# Side-chain swaps in a nanobody against a dUTPase

The target was deoxyuridine 5'-triphosphate nucleotidohydrolase (dUTPase) from Hamiltosporidium: MTYTIKKIHHDAKVPHRQTSGSAGYDLYTCTSGKIAPETTAFIHTGILLEVPYLTLILPRSGLASKHLIDVSGEYIPPNKLQEIVVCVTNYGKEEFIYNVNDRIAQMVFTFCN

The starting nanobody, numbered sequentially rather than by an antibody scheme, was: QVQLVESGGGLVQAGGSLRLSCAASGFTVSTNTMGWYRQAPGKEREFVAAILPFDGDTYYADSVKGRFTISRDNAKNTVYLQMNSLKPEDTAVYYCAVNRRGAITDPDGADYWGQGTQVTVSS

Backbone model:
Amino acid sequence: MTYTIKKIHHDAKVPHRQTSGSAGYDLYTCTSGKIAPETTAFIHTGILLEVPYLTLILPRSGLASKHLIDVSGEYIPPNKLQEIVVCVTNYGKEEFIYNVNDRIAQMVFTFCN
Amino acid sequence: QVQLVESGGGLVQAGGSLRLSCAASGFTVSTNTMGWYRQAPGKEREFVAAILPFDGDTYYADSVKGRFTISRDNAKNTVYLQMNSLKPEDTAVYYCAVNRRGAITDPDGADYWGQGTQVTVSS
Repeated sequence: MTYTIKKIHHDAKVPHRQTSGSAGYDLYTCTSGKIAPETTAFIHTGILLEVPYLTLILPRSGLASKHLIDVSGEYIPPNKLQEIVVCVTNYGKEEFIYNVNDRIAQMVFTFCN
Repeated sequence: QVQLVESGGGLVQAGGSLRLSCAASGFTVSTNTMGWYRQAPGKEREFVAAILPFDGDTYYADSVKGRFTISRDNAKNTVYLQMNSLKPEDTAVYYCAVNRRGAITDPDGADYWGQGTQVTVSS
């Protein structure tokens, strides 16, 4: 059983647990960029993950209400090594601008038996 | 729009070397996970090697560790597989692939594939 959470970009920020007792972790961008209206972008966290859990990538409520941003519901299978990359669609009329270490999504581990 | 074109395959004697190239267009190799996979006759496609975006960490299947080296040339937008100490078991069609979000060792994680290049290792 392997636990890997590793930075693969010098500006990456290790996912931070939101609160004590929470299964949710904040995901941070490791790059800056822009998402034009009605387009989809893949945003790098620069975090390589391999854990024995099914991992869900979920939106943050503040982004949806404030910027008309949708984070596509995604999952990372258990025991598969991959970078956490967040798929974001801008449904707004204006460019969505993000900066290094902005919180762009959250991840939740599923502890199924 | 996305294209991956492999080259450099051929016939080589056991113990020999080959260098495969994968010219990419429609995306930037240095900001994507790039991989080499291979498929022997009658078998499923299997992972060979990957190079991760940014820092360029590399990963290898156990069967090729120490013998194969994946690398990239960002100016040419090209990925390479240097294959040394080749064995007859390395005979396969070798494919270059880009993986934007999937598991790096899983062929199902790849988004786009090249056409493949044949490598044949004679004893």

All structures and binding effects described here were computed, not measured.

1. Predicted affinity for the L52I/R101T variant stayed about the same. In CDR2, I52 kept the leucine's contact with target L48 and added target I8. In CDR3, the short T101 still met target F42 but gave up the arginine's salt bridge to target E74 and its other contacts. Binder G102 gained a backbone hydrogen bond with target E83, so gains may have offset losses. The starting design remained the parent.

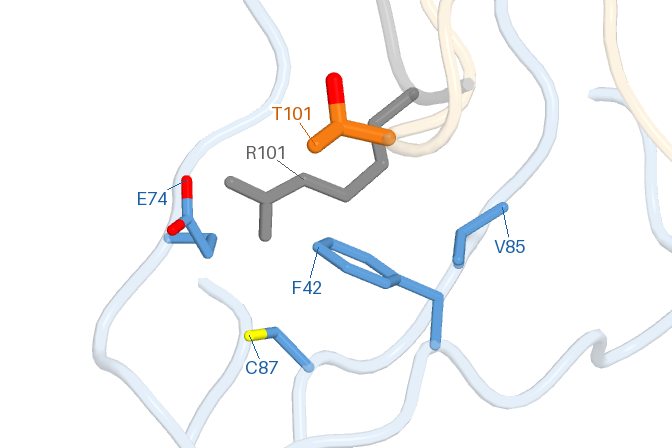
R101T beside target F42, E74 and V85, with the old side chain gray, the new one orange and target residues blue. In every panel, a dashed line is a polar contact in that particular model; a bond that most other predictions lack is treated as absent in the text.

2. It would seem from the prediction that L52F/A103K left affinity higher. L52 had rested only on target L48, whereas the broader phenylalanine also covered target L81, Q82 and E83. In CDR3, K103 traded the alanine's contact with target K80 for a salt bridge to target E74 and a hydrogen bond to the backbone of target Y75. Either swap could have helped, and both passed into the new parent.

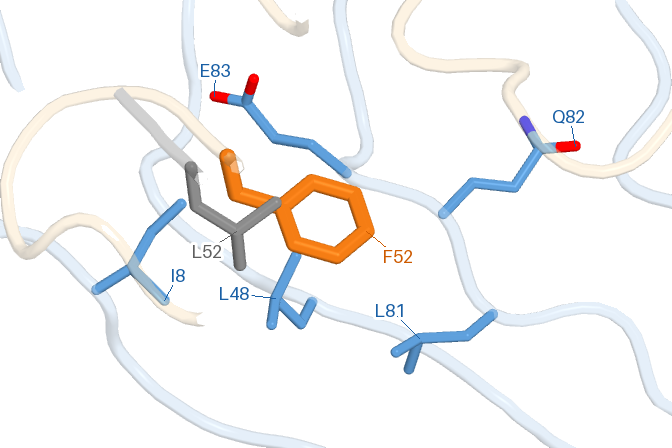
L52F with target I8, L48, L81, Q82 and E83.

3. The binder bearing D57N/G102D was predicted to stick to the target far less well than the parent. N57 reduced a CDR2 salt bridge with target K6 to a neutral hydrogen bond. D102 lost the glycine's backbone bond with target E83 and brought a negative charge close to target E74. Repulsion was a plausible cause, although the two swaps were not separated, and neither was kept.

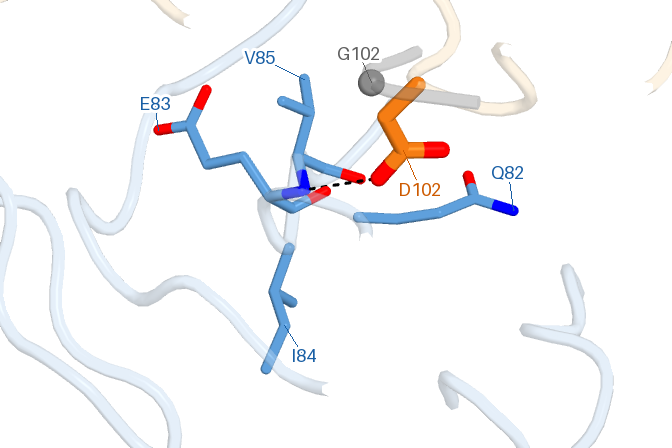
G102D with target Q82, E83, I84 and V85.

4. With N99S, the modelled affinity increased. Neither asparagine nor serine at this CDR3 position made a lasting contact with the target, and the only gain was binder K103 settling against target Y75. The smaller residue may have influenced the loop's shape, but the contacts offered little explanation. This variant became the parent.

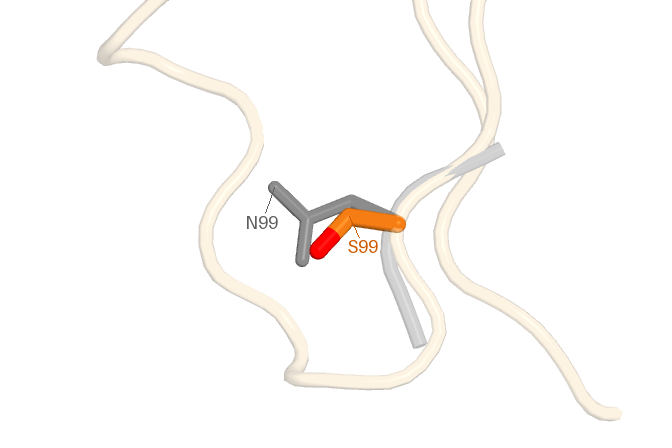
N99S, with no target residue near enough to be drawn.

5. F54G/D57I was worth a look because it impaired predicted binding. In CDR2, the F54 ring had lain against target I8, H9 and H44, while glycine only grazed I8. I57 kept the aspartate's neighbours but could not form its salt bridge with target K6. The hydrogen bond from binder T31 in CDR1 to target H44 also disappeared, as did the salt bridge from binder R101 to target E74. The missing ring was a likely contributor, and the parent was retained.

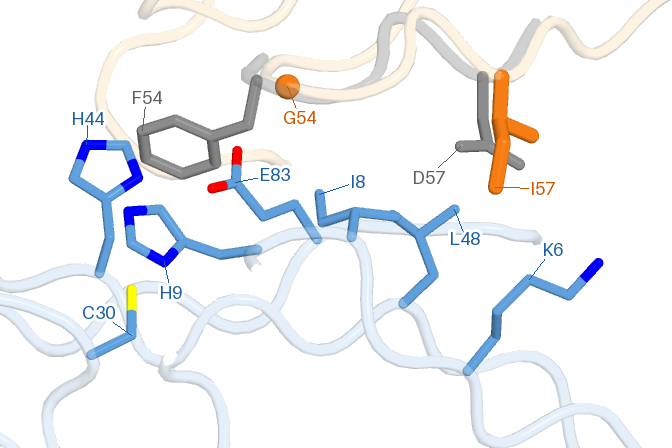
F54G/D57I with target K6, I8, H9, C30, H44 and L48.

6. With P53F, the binder appeared in the model to bind much less tightly. The CDR2 proline had touched target I8 and E83, and phenylalanine added target H9, C30 and H44. However, binder F54 lost its hold on target I8 and H44. The new ring seemed to compete with its neighbour for the same surface, and removing proline may also have loosened the loop. P53 stayed.

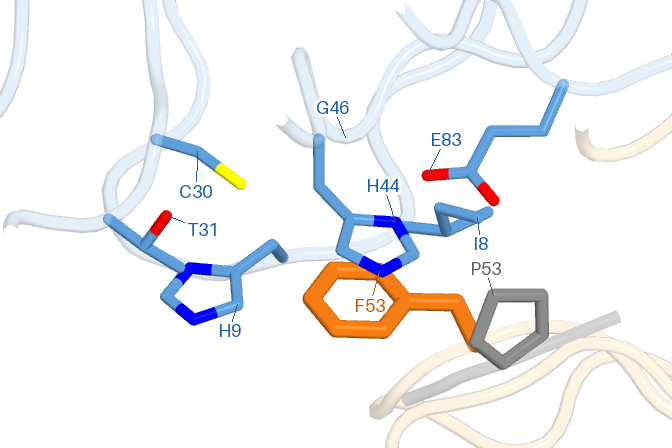
P53F with target I8, H9, C30, H44 and E83.

7. Predicted affinity for the D55L variant went up. This CDR2 residue kept both its backbone hydrogen bond and its packing with target I8, and leucine extended the contact to target H9 and H10. The aspartate had formed no salt bridge, so a nonpolar side chain probably covered this loop at a lower cost in shed water. L55 was carried forward.

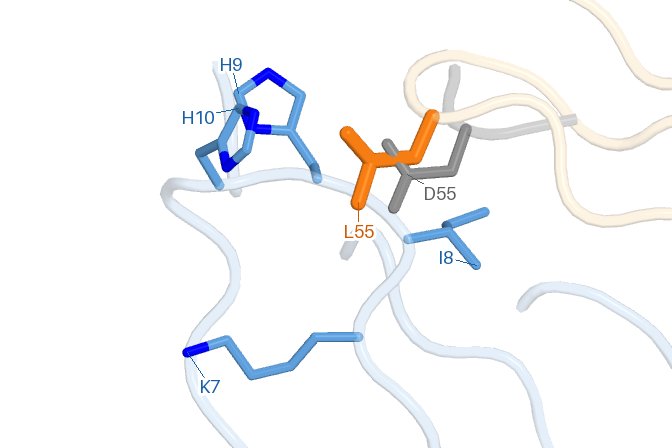
D55L with target K7, I8, H9 and H10.

8. Y59L seemed to leave computed affinity about where it was. Both residues lay against target L81 at the end of CDR2, which suggested that this contact needed a nonpolar surface more than a ring or a hydroxyl. The parent kept Y59.

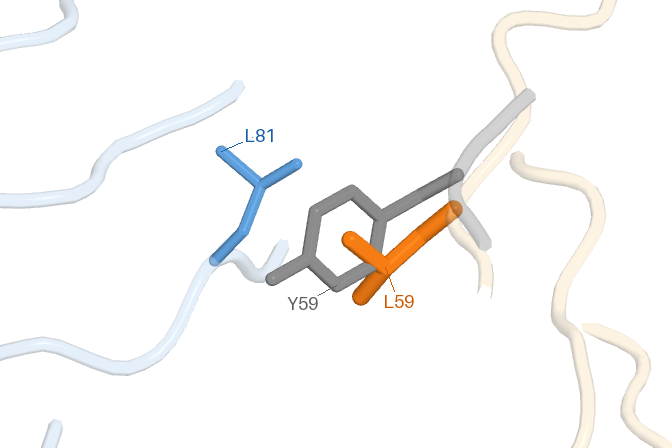
Y59L next to target L81.

9. The binder bearing D57V/K103R was expected to stick about as well as the parent. V57 gave up the salt bridge to target K6 but packed against target K6, I8 and L48. R103 preserved the lysine's salt bridge with target E74 and spread over target Y75 and P77. The charge at binder position 57 thus looked dispensable, at least alongside this second swap. Neither was adopted.

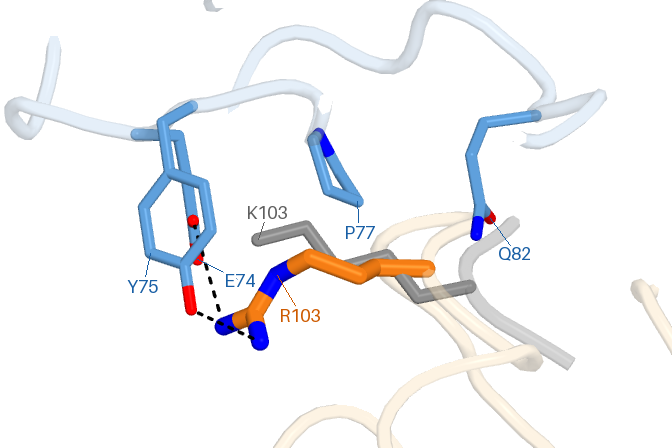
K103R with target E74, Y75, P77 and Q82.

10. In the event of T105P, predicted affinity stayed put. The CDR3 threonine had only brushed target K80 and L81, whereas proline sat against target K80 and Q82. Binder D106 gained contacts with target P77 and Q82, while binder K103 lost its packing with Q82. The rearrangement brought no clear benefit, and T105 remained.

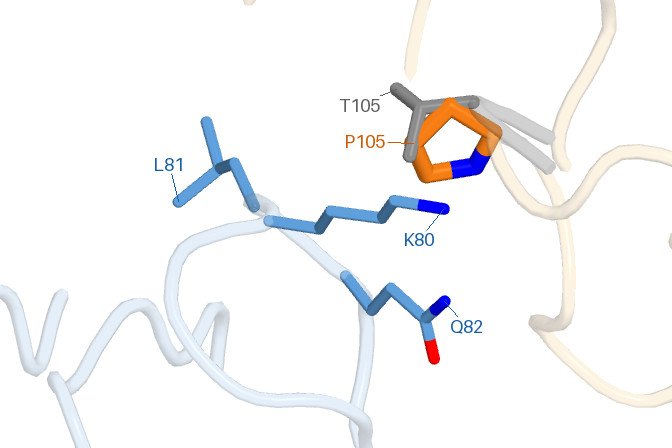
T105P with target K80, L81 and Q82.

11. F52L/K103A, which restored two starting residues, was of interest because it weakened modelled binding. L52 touched target I8 and L48 but no longer reached target L81 or Q82. A103 lost the salt bridge to target E74 and the hydrogen bond to target Y75. The result agreed with variant 2 without showing which position mattered, and the parent stood.

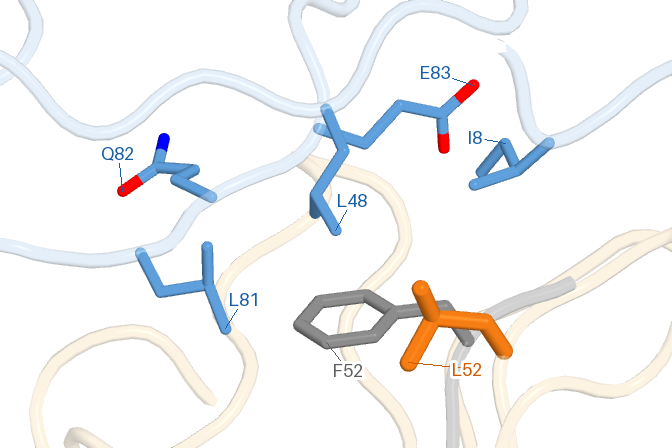
F52L with target I8, L48, L81, Q82 and E83.

12. With F54M, the binder was predicted to bind far less tightly. Methionine still reached target H9, C30 and H44 but lost target I8, and binder L55 slipped away from target H10. Together with variant 5, this suggested that the site preferred a flat, rigid ring, which a flexible nonpolar chain could not replace. F54 was retained.

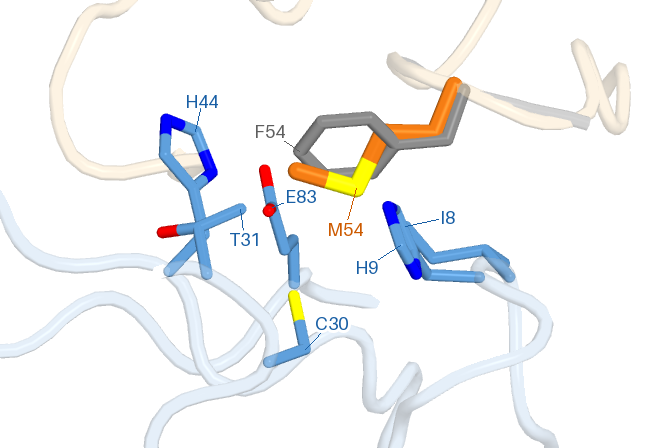
F54M with target I8, H9, C30 and H44.

13. Predicted affinity for the F52Y variant was essentially unchanged. Tyrosine kept the ring against target L48 and L81, exchanged target Q82 for E83, and added a hydrogen bond to the L81 backbone. That bond may only have repaid the cost of taking the hydroxyl out of water. The parent kept F52.

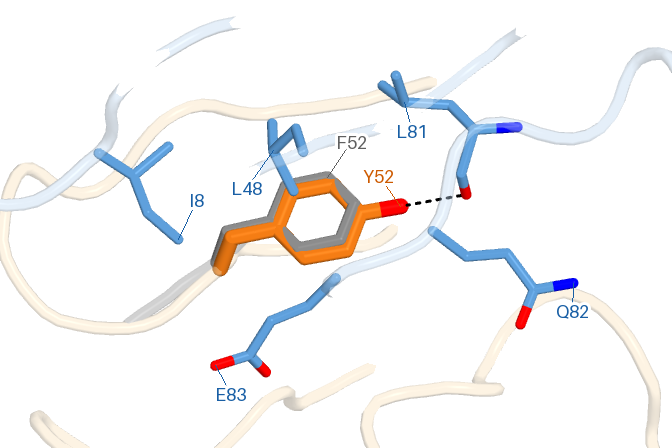
F52Y with target L48, L81, Q82 and E83.

14. It would seem from the model that G102H left affinity much lower. Histidine packed against target E74, I76 and Q82 and made several hydrogen bonds, yet it lost the glycine's backbone pairing with target E83. Aspartate had lost the same pairing in variant 3, so charge repulsion was probably not the whole explanation there. The loop appeared to need glycine's small size or backbone freedom at this position, and G102 stayed.

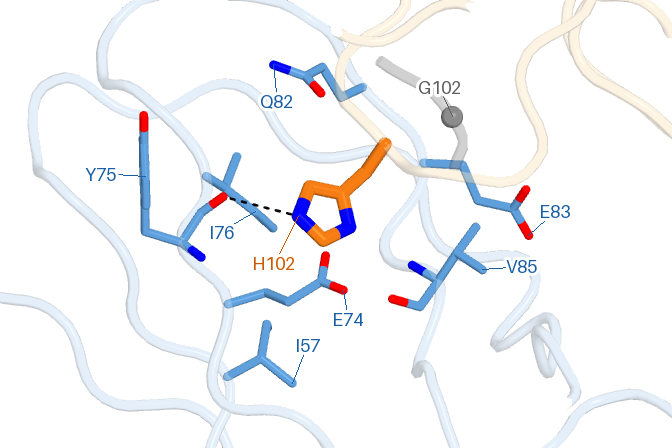
G102H with target E74, Y75, I76, Q82, E83 and V85.

15. The binder bearing K103A alone was predicted to stick about as well as the parent. Alanine lost the bonds to target E74 and Y75, but lay against target K80 and Q82 and made a backbone hydrogen bond to Q82. The lysine's salt bridge therefore seemed to offer little net advantage. This pointed to position 52 as the main source of the loss in variant 11, and probably of the gain in variant 2. The parent kept K103.

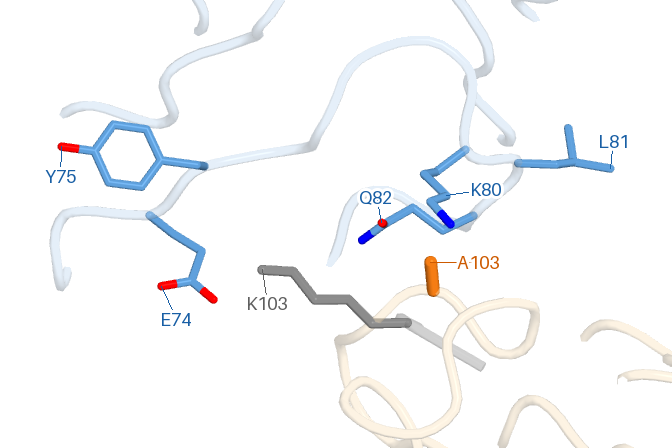
K103A with target E74, Y75, K80 and Q82.

16. In the event of F52S/L55I, computed affinity fell sharply. Serine abandoned the ring's contacts with target L48, L81 and Q82 and scarcely reached target I8. Isoleucine, which branches nearer the backbone than leucine, kept the hydrogen bond and packing with target I8 but missed target H9 and H10. Binder K103 also lost its salt bridge. Both swaps removed packing, so the cost could not be assigned to either, and neither was kept.

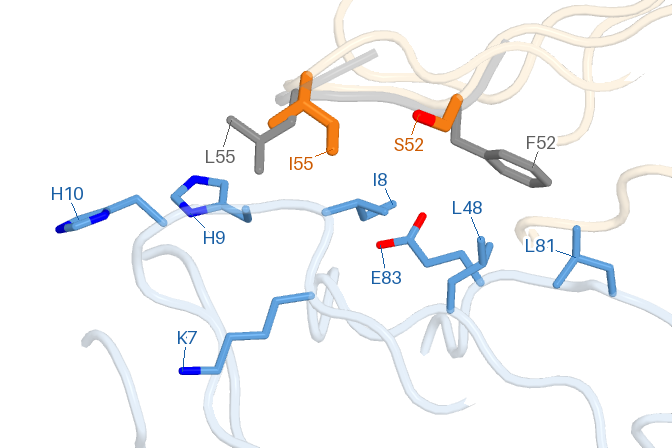
F52S/L55I with target I8, H9, H10, L48 and L81.

The best design overall was variant 7, which carried L52F/D55L/N99S/A103K. It had a confidently modelled interface and was predicted to bind far better than the starting nanobody.

Its sequence was: QVQLVESGGGLVQAGGSLRLSCAASGFTVSTNTMGWYRQAPGKEREFVAAIFPFLGDTYYADSVKGRFTISRDNAKNTVYLQMNSLKPEDTAVYYCAVSRRGKITDPDGADYWGQGTQVTVSS

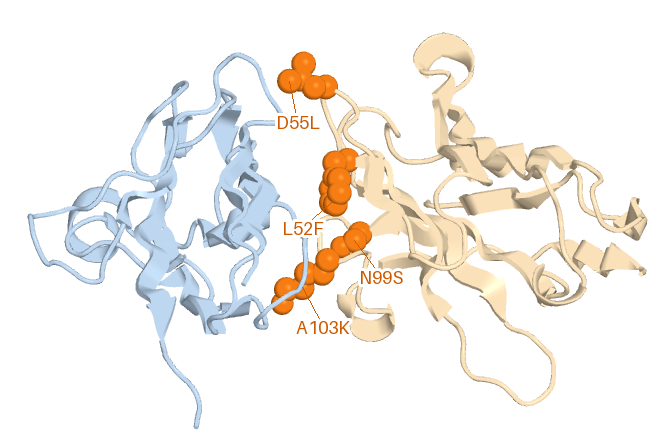
The whole final complex, with the target pale blue, the binder pale orange and the side chains that differ from the start as orange spheres.

Against this target, the predictions favored close, largely nonpolar packing by CDR2. They called for an aromatic ring at binder position 52, either phenylalanine or tyrosine, over target L48 and L81. They also favored proline at 53, phenylalanine at 54 against target I8, H9, C30 and H44, and leucine at 55 along target I8, H9 and H10. In CDR3 they favored glycine at 102, paired through its backbone with target E83, and serine over asparagine at 99, for reasons that remained unclear.

Binder positions 59, 103 and 105 tolerated the alternatives tried, and the salt bridges to target K6 and E74 could each be lost in some variant with little predicted cost. The changes to avoid were removing the ring at 52 or 54, crowding a ring into 53, and adding a bulky or acidic side chain at 102. Extra contacts did not improve predicted binding when they displaced the F54 ring or the backbone pairing of G102.